# Reshaping a minibinder for a Prolixibacter barrel protein

The target is a stress responsive alpha/beta barrel protein from Prolixibacter, or possibly one domain of it: MINHTVLFKMKDFDSSSAKKEAIEKLTAALLNLKNEISELKHIEVNQHYTLDAPSFDICLVTHFENIDDLDVYRVHPEHLKVIDLVKELTTERAAVDFNF

The starting binder has 89 residues: GKKIKKLYENRNYKVLKKLLKNINEYIKLLKKDKEKHPKTYKKLKKFAKKGSKILEKAEKGKFTPKIDKKLEKARKEMSKFFRKITGNQ

The binder's second and fourth helices lie against a helical target surface with an acidic patch (Asp68, Asp69, Asp71 and nearby Glu39) and a nonpolar stretch (Val72, Val75, Pro77, Leu80). Its tail reaches past target Arg74 toward the barrel's strands.

All structures and outcomes here are computed, not measured. Each variant alters the running best binder, initially the starting design.

## The helices and the start of the tail

Following isoleucine 23 to leucine and arginine 75 to methionine, how does the binder compare with the running best?

Prediction: It binds worse. Leu23 sits more snugly against target Val75, but Met75 gives up arginine's salt bridge to target Asp68. The lost charge pair is a plausible cause, though neither replacement is tested alone.

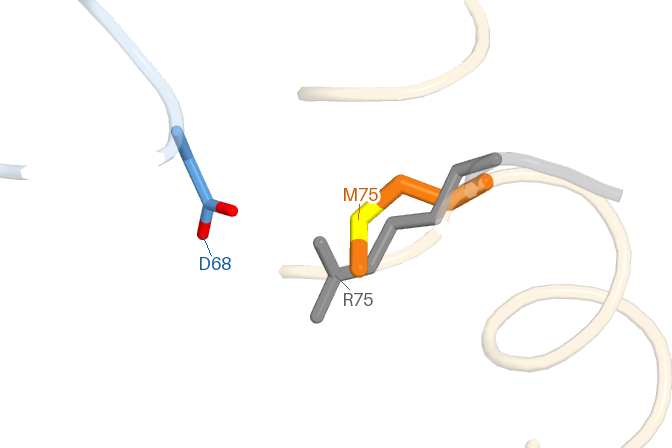
Arginine 75 to methionine beside target Asp68, with the old side chain gray, the new one orange and the target blue. Only one of the repeated predictions is pictured each time, with dashes for its possible hydrogen bonds; only those that persist from model to model count as bonds in the text.

With isoleucine 23 to methionine, is binding tightened or loosened?

Prediction: Seemingly neither. Both side chains only graze target Val75, so little appears to be at stake, and Ile23 stays.

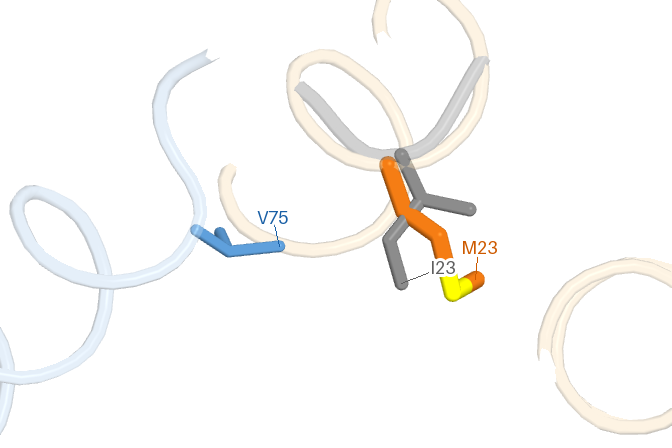
Isoleucine 23 to methionine beside target Val75.

Where does the variant with phenylalanine 82 to tyrosine and glycine 87 to valine land relative to the running best?

Prediction: Far below it. Either ring rests on target Val75, but position 87 loses its backbone hydrogen bond to target Arg93, and binder Asn88 loses its bonds to target Arg74 and Asp97. Branched valine may restrict the tail's shape, although tyrosine could share the blame.

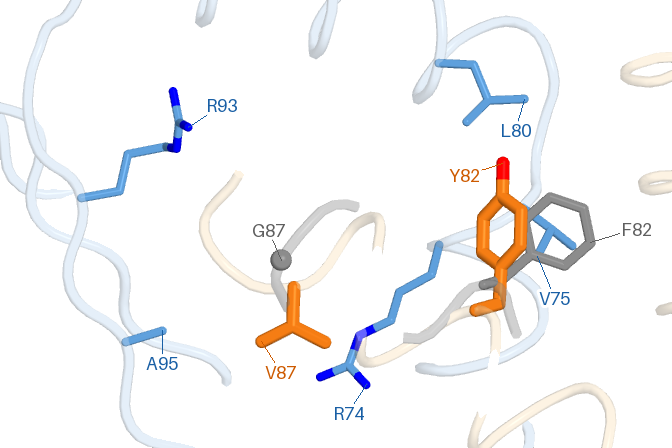
Phenylalanine 82 to tyrosine and glycine 87 to valine, with target Arg74, Val75 and Arg93.

Would you say asparagine 22 to tyrosine with arginine 83 to tyrosine pushes affinity up or down?

Prediction: Neither direction, it seems. Tyr22 trades a hydrogen bond to the backbone of target Val72 for one to Glu39, and Tyr83 forfeits the salt bridge to target Asp71. New contacts elsewhere, including binder Lys36 and His37 with target Asp84, may compensate. Neither replacement is kept.

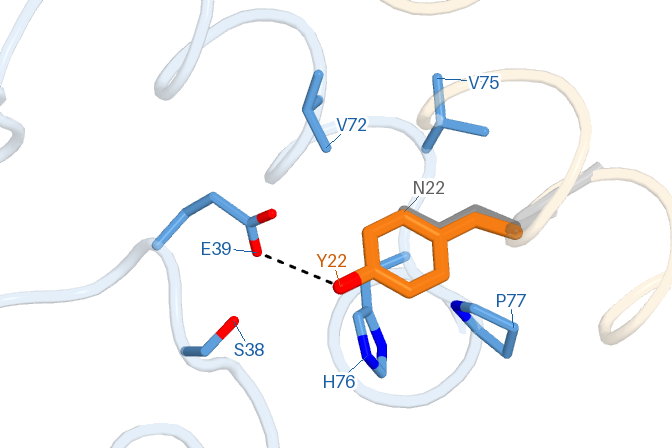
Asparagine 22 to tyrosine among target Glu39, Val72, Val75, His76 and Pro77.

How would you evaluate the effect of tyrosine 26 to tryptophan with leucine 29 to isoleucine?

Prediction: No discernible effect on affinity. The larger ring reaches target Val75 as well as Leu80, while position 29 loses only glancing contacts with target Pro77 and Lys81. The starting design remains the running best.

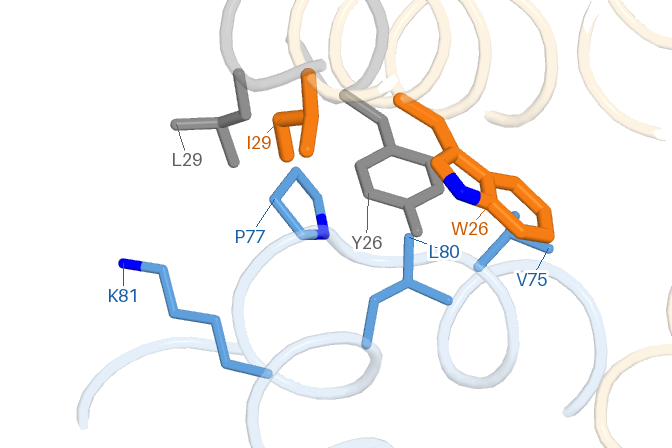
Tyrosine 26 to tryptophan and leucine 29 to isoleucine, with target Val75, Pro77, Leu80 and Lys81.

## The tail and the charged side chains

Can you tell me whether asparagine 88 to glycine affects binding?

Prediction: It seems to, and binding improves. Asparagine's hydrogen bonds to target Arg74 and Asp97 give way to a backbone bond to Arg74, while binder Lys36 and His37 engage target Asp84. Glycine's flexibility may let the binder settle more comfortably. Gly88 is carried forward.

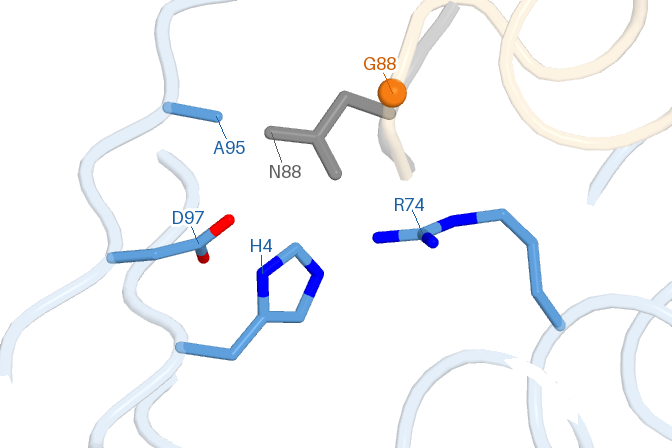
Asparagine 88 to glycine near target Arg74 and Asp97.

After arginine 11 to glutamine and tyrosine 26 to arginine, how does the binder compare with the running best?

Prediction: It binds much worse. The salt bridge from position 11 to target Asp68 becomes a hydrogen bond, and Arg26 keeps target Leu80 but loses Pro77. Bonds to target Asp84 and His79 also disappear. A charge may suit this nonpolar stretch poorly, but the two effects cannot be separated.

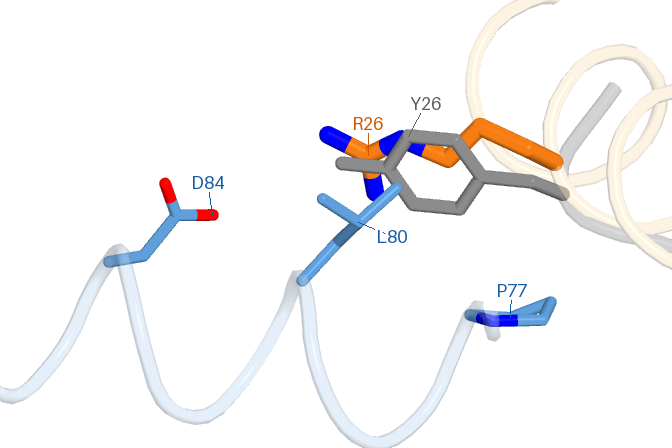
Tyrosine 26 to arginine near target Pro77, Leu80 and Asp84.

With arginine 11 to proline and arginine 83 to lysine, does binding tighten or loosen?

Prediction: Apparently neither, so both arginines stay. The variant loses their salt bridges to target Asp68 and Asp71, while binder Ser79 gains a hydrogen bond to Asp71. These particular bridges therefore look dispensable, at least in this combination.

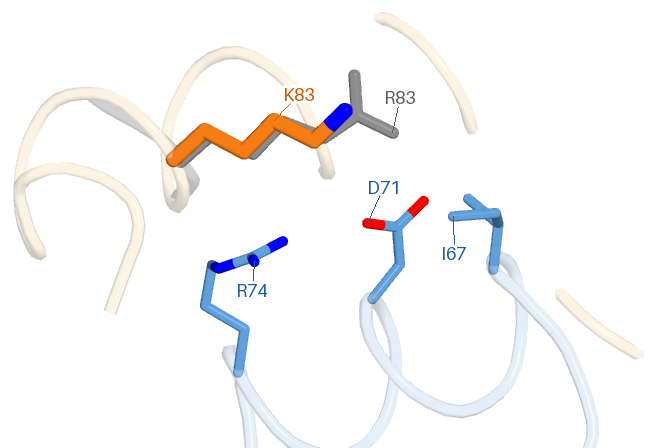
Arginine 83 to lysine near target Asp71 and Arg74.

Where does lysine 18 to serine with glutamine 89 to asparagine place the binder?

Prediction: Well below the running best. Ser18 cannot maintain the salt bridge to target Asp69. Asn89 preserves glutamine's contacts and adds a hydrogen bond to target Arg93, while binder Phe82 and Thr86 slip off target Leu80 and Ile83, respectively. The missing positive charge is a reasonable suspect.

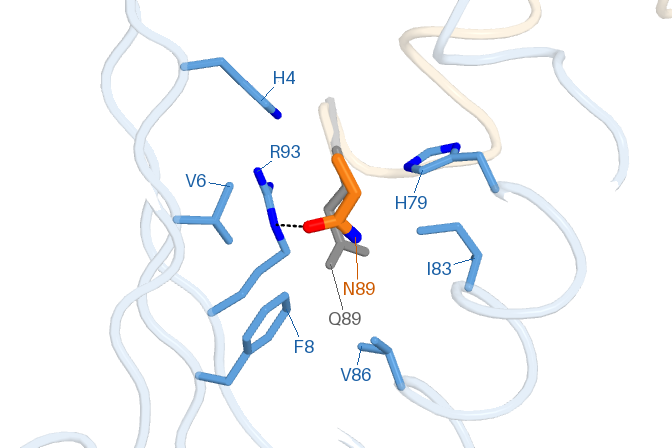
Glutamine 89 to asparagine among target His4, His79, Ile83 and Arg93.

## The middle of the helical face

In your opinion, does asparagine 22 to valine with threonine 86 to aspartate move affinity up or down?

Prediction: Sharply down. No reliable bound arrangement emerges, so the new contacts are unknown. Valine's side chain cannot reproduce asparagine's hydrogen bond to the backbone of target Val72, and aspartate puts a charge where threonine lies against target Arg74 and Ile83. Either could be costly.

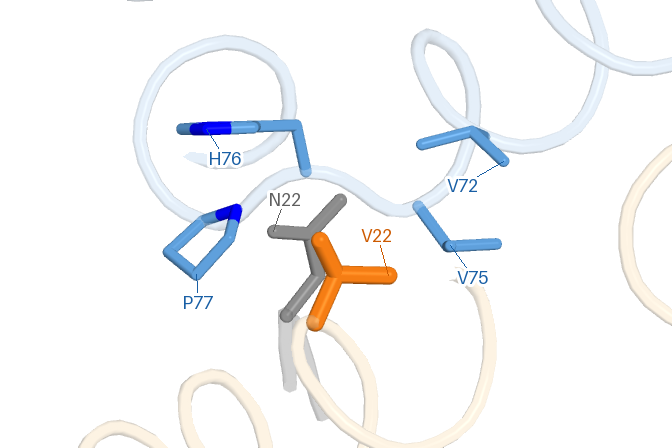
Asparagine 22 to valine with target Val72, Val75, His76 and Pro77.

What effect do valine 15 to threonine and leucine 19 to phenylalanine have on affinity?

Prediction: Affinity increases, and both are carried forward. Thr15 leans on target Asp68 as valine does, while Phe19 covers target Asp71 and Val72 in place of Val72 and Val75. Binder Lys18 gains a salt bridge to target Glu39, and binder Ser79 a hydrogen bond to target Asp71. The broad ring may fill the space better, and polar threonine may suit its acidic neighbor.

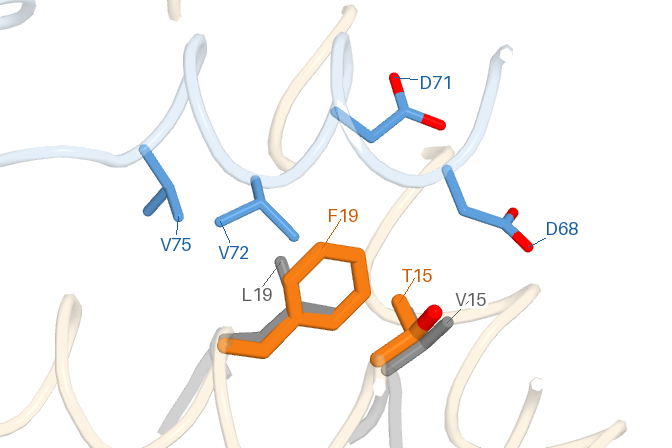
Valine 15 to threonine and leucine 19 to phenylalanine against target Asp68, Asp71, Val72 and Val75.

Does tyrosine 26 to valine affect how the binder binds?

Prediction: It doesn't appear to. Valine still meets target Pro77 and Leu80, suggesting that nonpolar contact suffices without a ring, even as binder Ile23 and His37 lose contacts. Tyr26 stays.

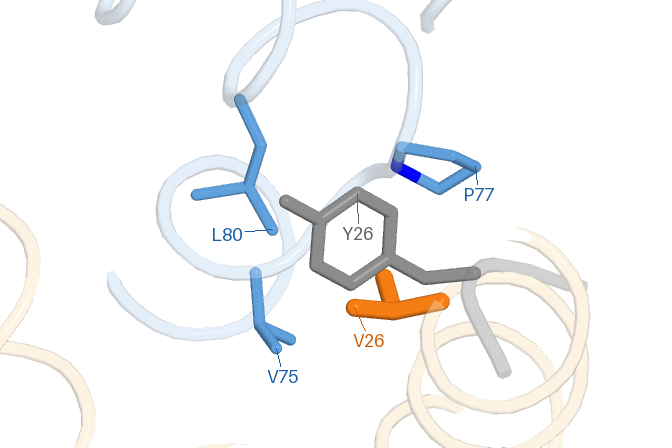
Tyrosine 26 to valine beside target Pro77 and Leu80.

## From the acidic patch to the strands

Following arginine 11 to leucine and arginine 83 to glutamine, how does binding compare with the running best?

Prediction: It is far weaker. Position 11 still touches target Asp68, and Gln83 stays against target Arg74 but loses the bridge to Asp71. Earlier variants lose that bridge without a net penalty, so the contacts do not explain this drop.

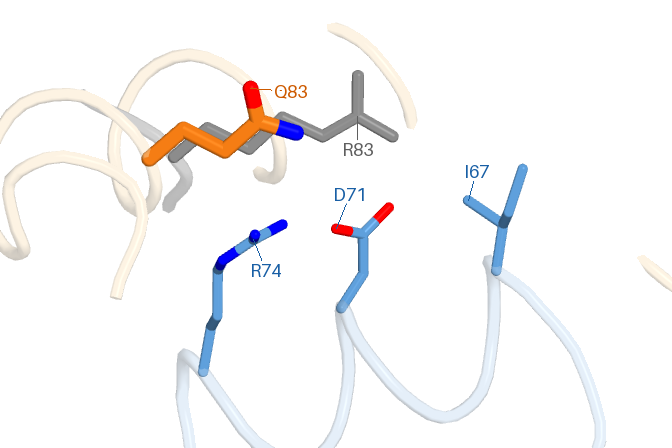
Arginine 83 to glutamine near target Asp71 and Arg74.

With serine 79 to histidine and phenylalanine 82 to tryptophan, is binding tightened or loosened?

Prediction: Greatly loosened, by the look of it. The binder can no longer be placed with confidence. In the running best, Ser79 bonds to target Asp71 and Phe82 rests on target Val75, and enlarging both may overcrowd this face.

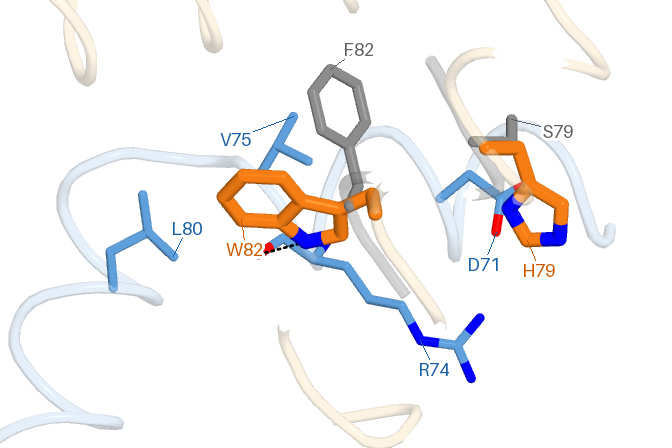
Serine 79 to histidine and phenylalanine 82 to tryptophan, with target Asp71, Arg74, Val75 and Leu80.

Where does the lysine 18 to isoleucine variant land relative to the running best?

Prediction: Far below it. Isoleucine retains contact with target Val72 but loses the salt bridges to Glu39 and Asp69, and binder Ile23, Tyr26 and His37 also shed contacts. This lone replacement agrees with the Ser18 variant in suggesting that the positive charge matters.

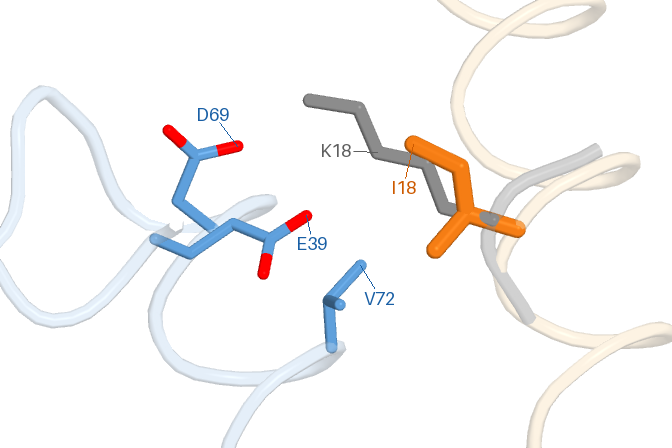
Lysine 18 to isoleucine among target Glu39, Asp69 and Val72.

Would you expect serine 79 to alanine with glutamine 89 to isoleucine to push affinity up or down?

Prediction: Up, and both are kept. Ala79 nestles against target Asp71 without serine's hydrogen bond. Ile89 gives up backbone bonds to target His4 and His79, keeps Ile83 and Arg93, and reaches Val6 and Phe8 on the target's strands. Burying nonpolar surface may outweigh the lost bonds, though the credit belongs to the pair.

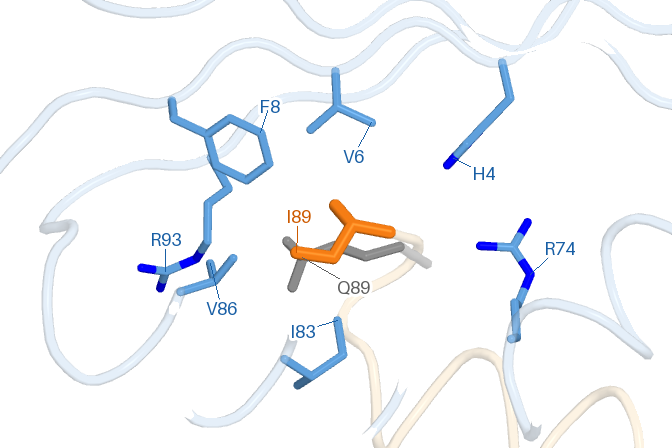
Glutamine 89 to isoleucine among target Val6, Phe8, Ile83 and Arg93.

## The whole interface

This last variant is the overall best. It carries Thr15, Phe19, Ala79, Gly88 and Ile89, and is predicted to bind far better than the start, with a confidently modelled interface.

Its sequence is: GKKIKKLYENRNYKTLKKFLKNINEYIKLLKKDKEKHPKTYKKLKKFAKKGSKILEKAEKGKFTPKIDKKLEKARKEMAKFFRKITGGI

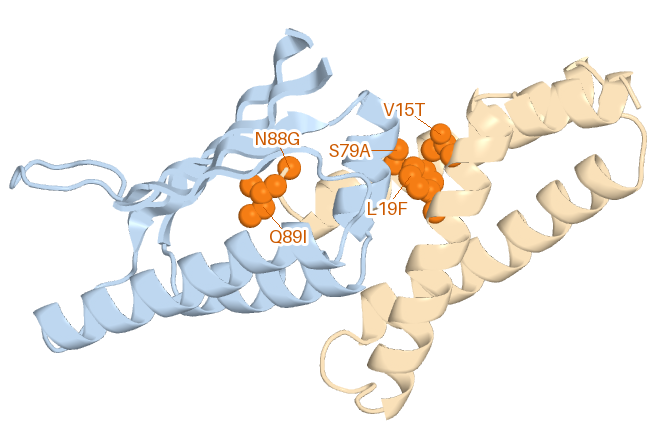
The final complex, with the target pale blue, the binder pale orange and side chains that differ from the start as orange spheres.

What does this target want from a binder? The predictions most clearly favor lysine at binder position 18, facing the acidic patch, and glycine at 88. Through paired replacements, they also favor polar Thr15 with aromatic Phe19, and small Ala79 with nonpolar Ile89 against the strands. Position 26 accepts tyrosine, tryptophan or valine over target Leu80.

The predictions argue against removing the charge at 18. Less certainly, because these replacements come in pairs, they favor keeping binder Arg75 opposite target Asp68 and avoiding extra bulk at 79, 82 and 87, charge at 26 or 86, and valine at 22.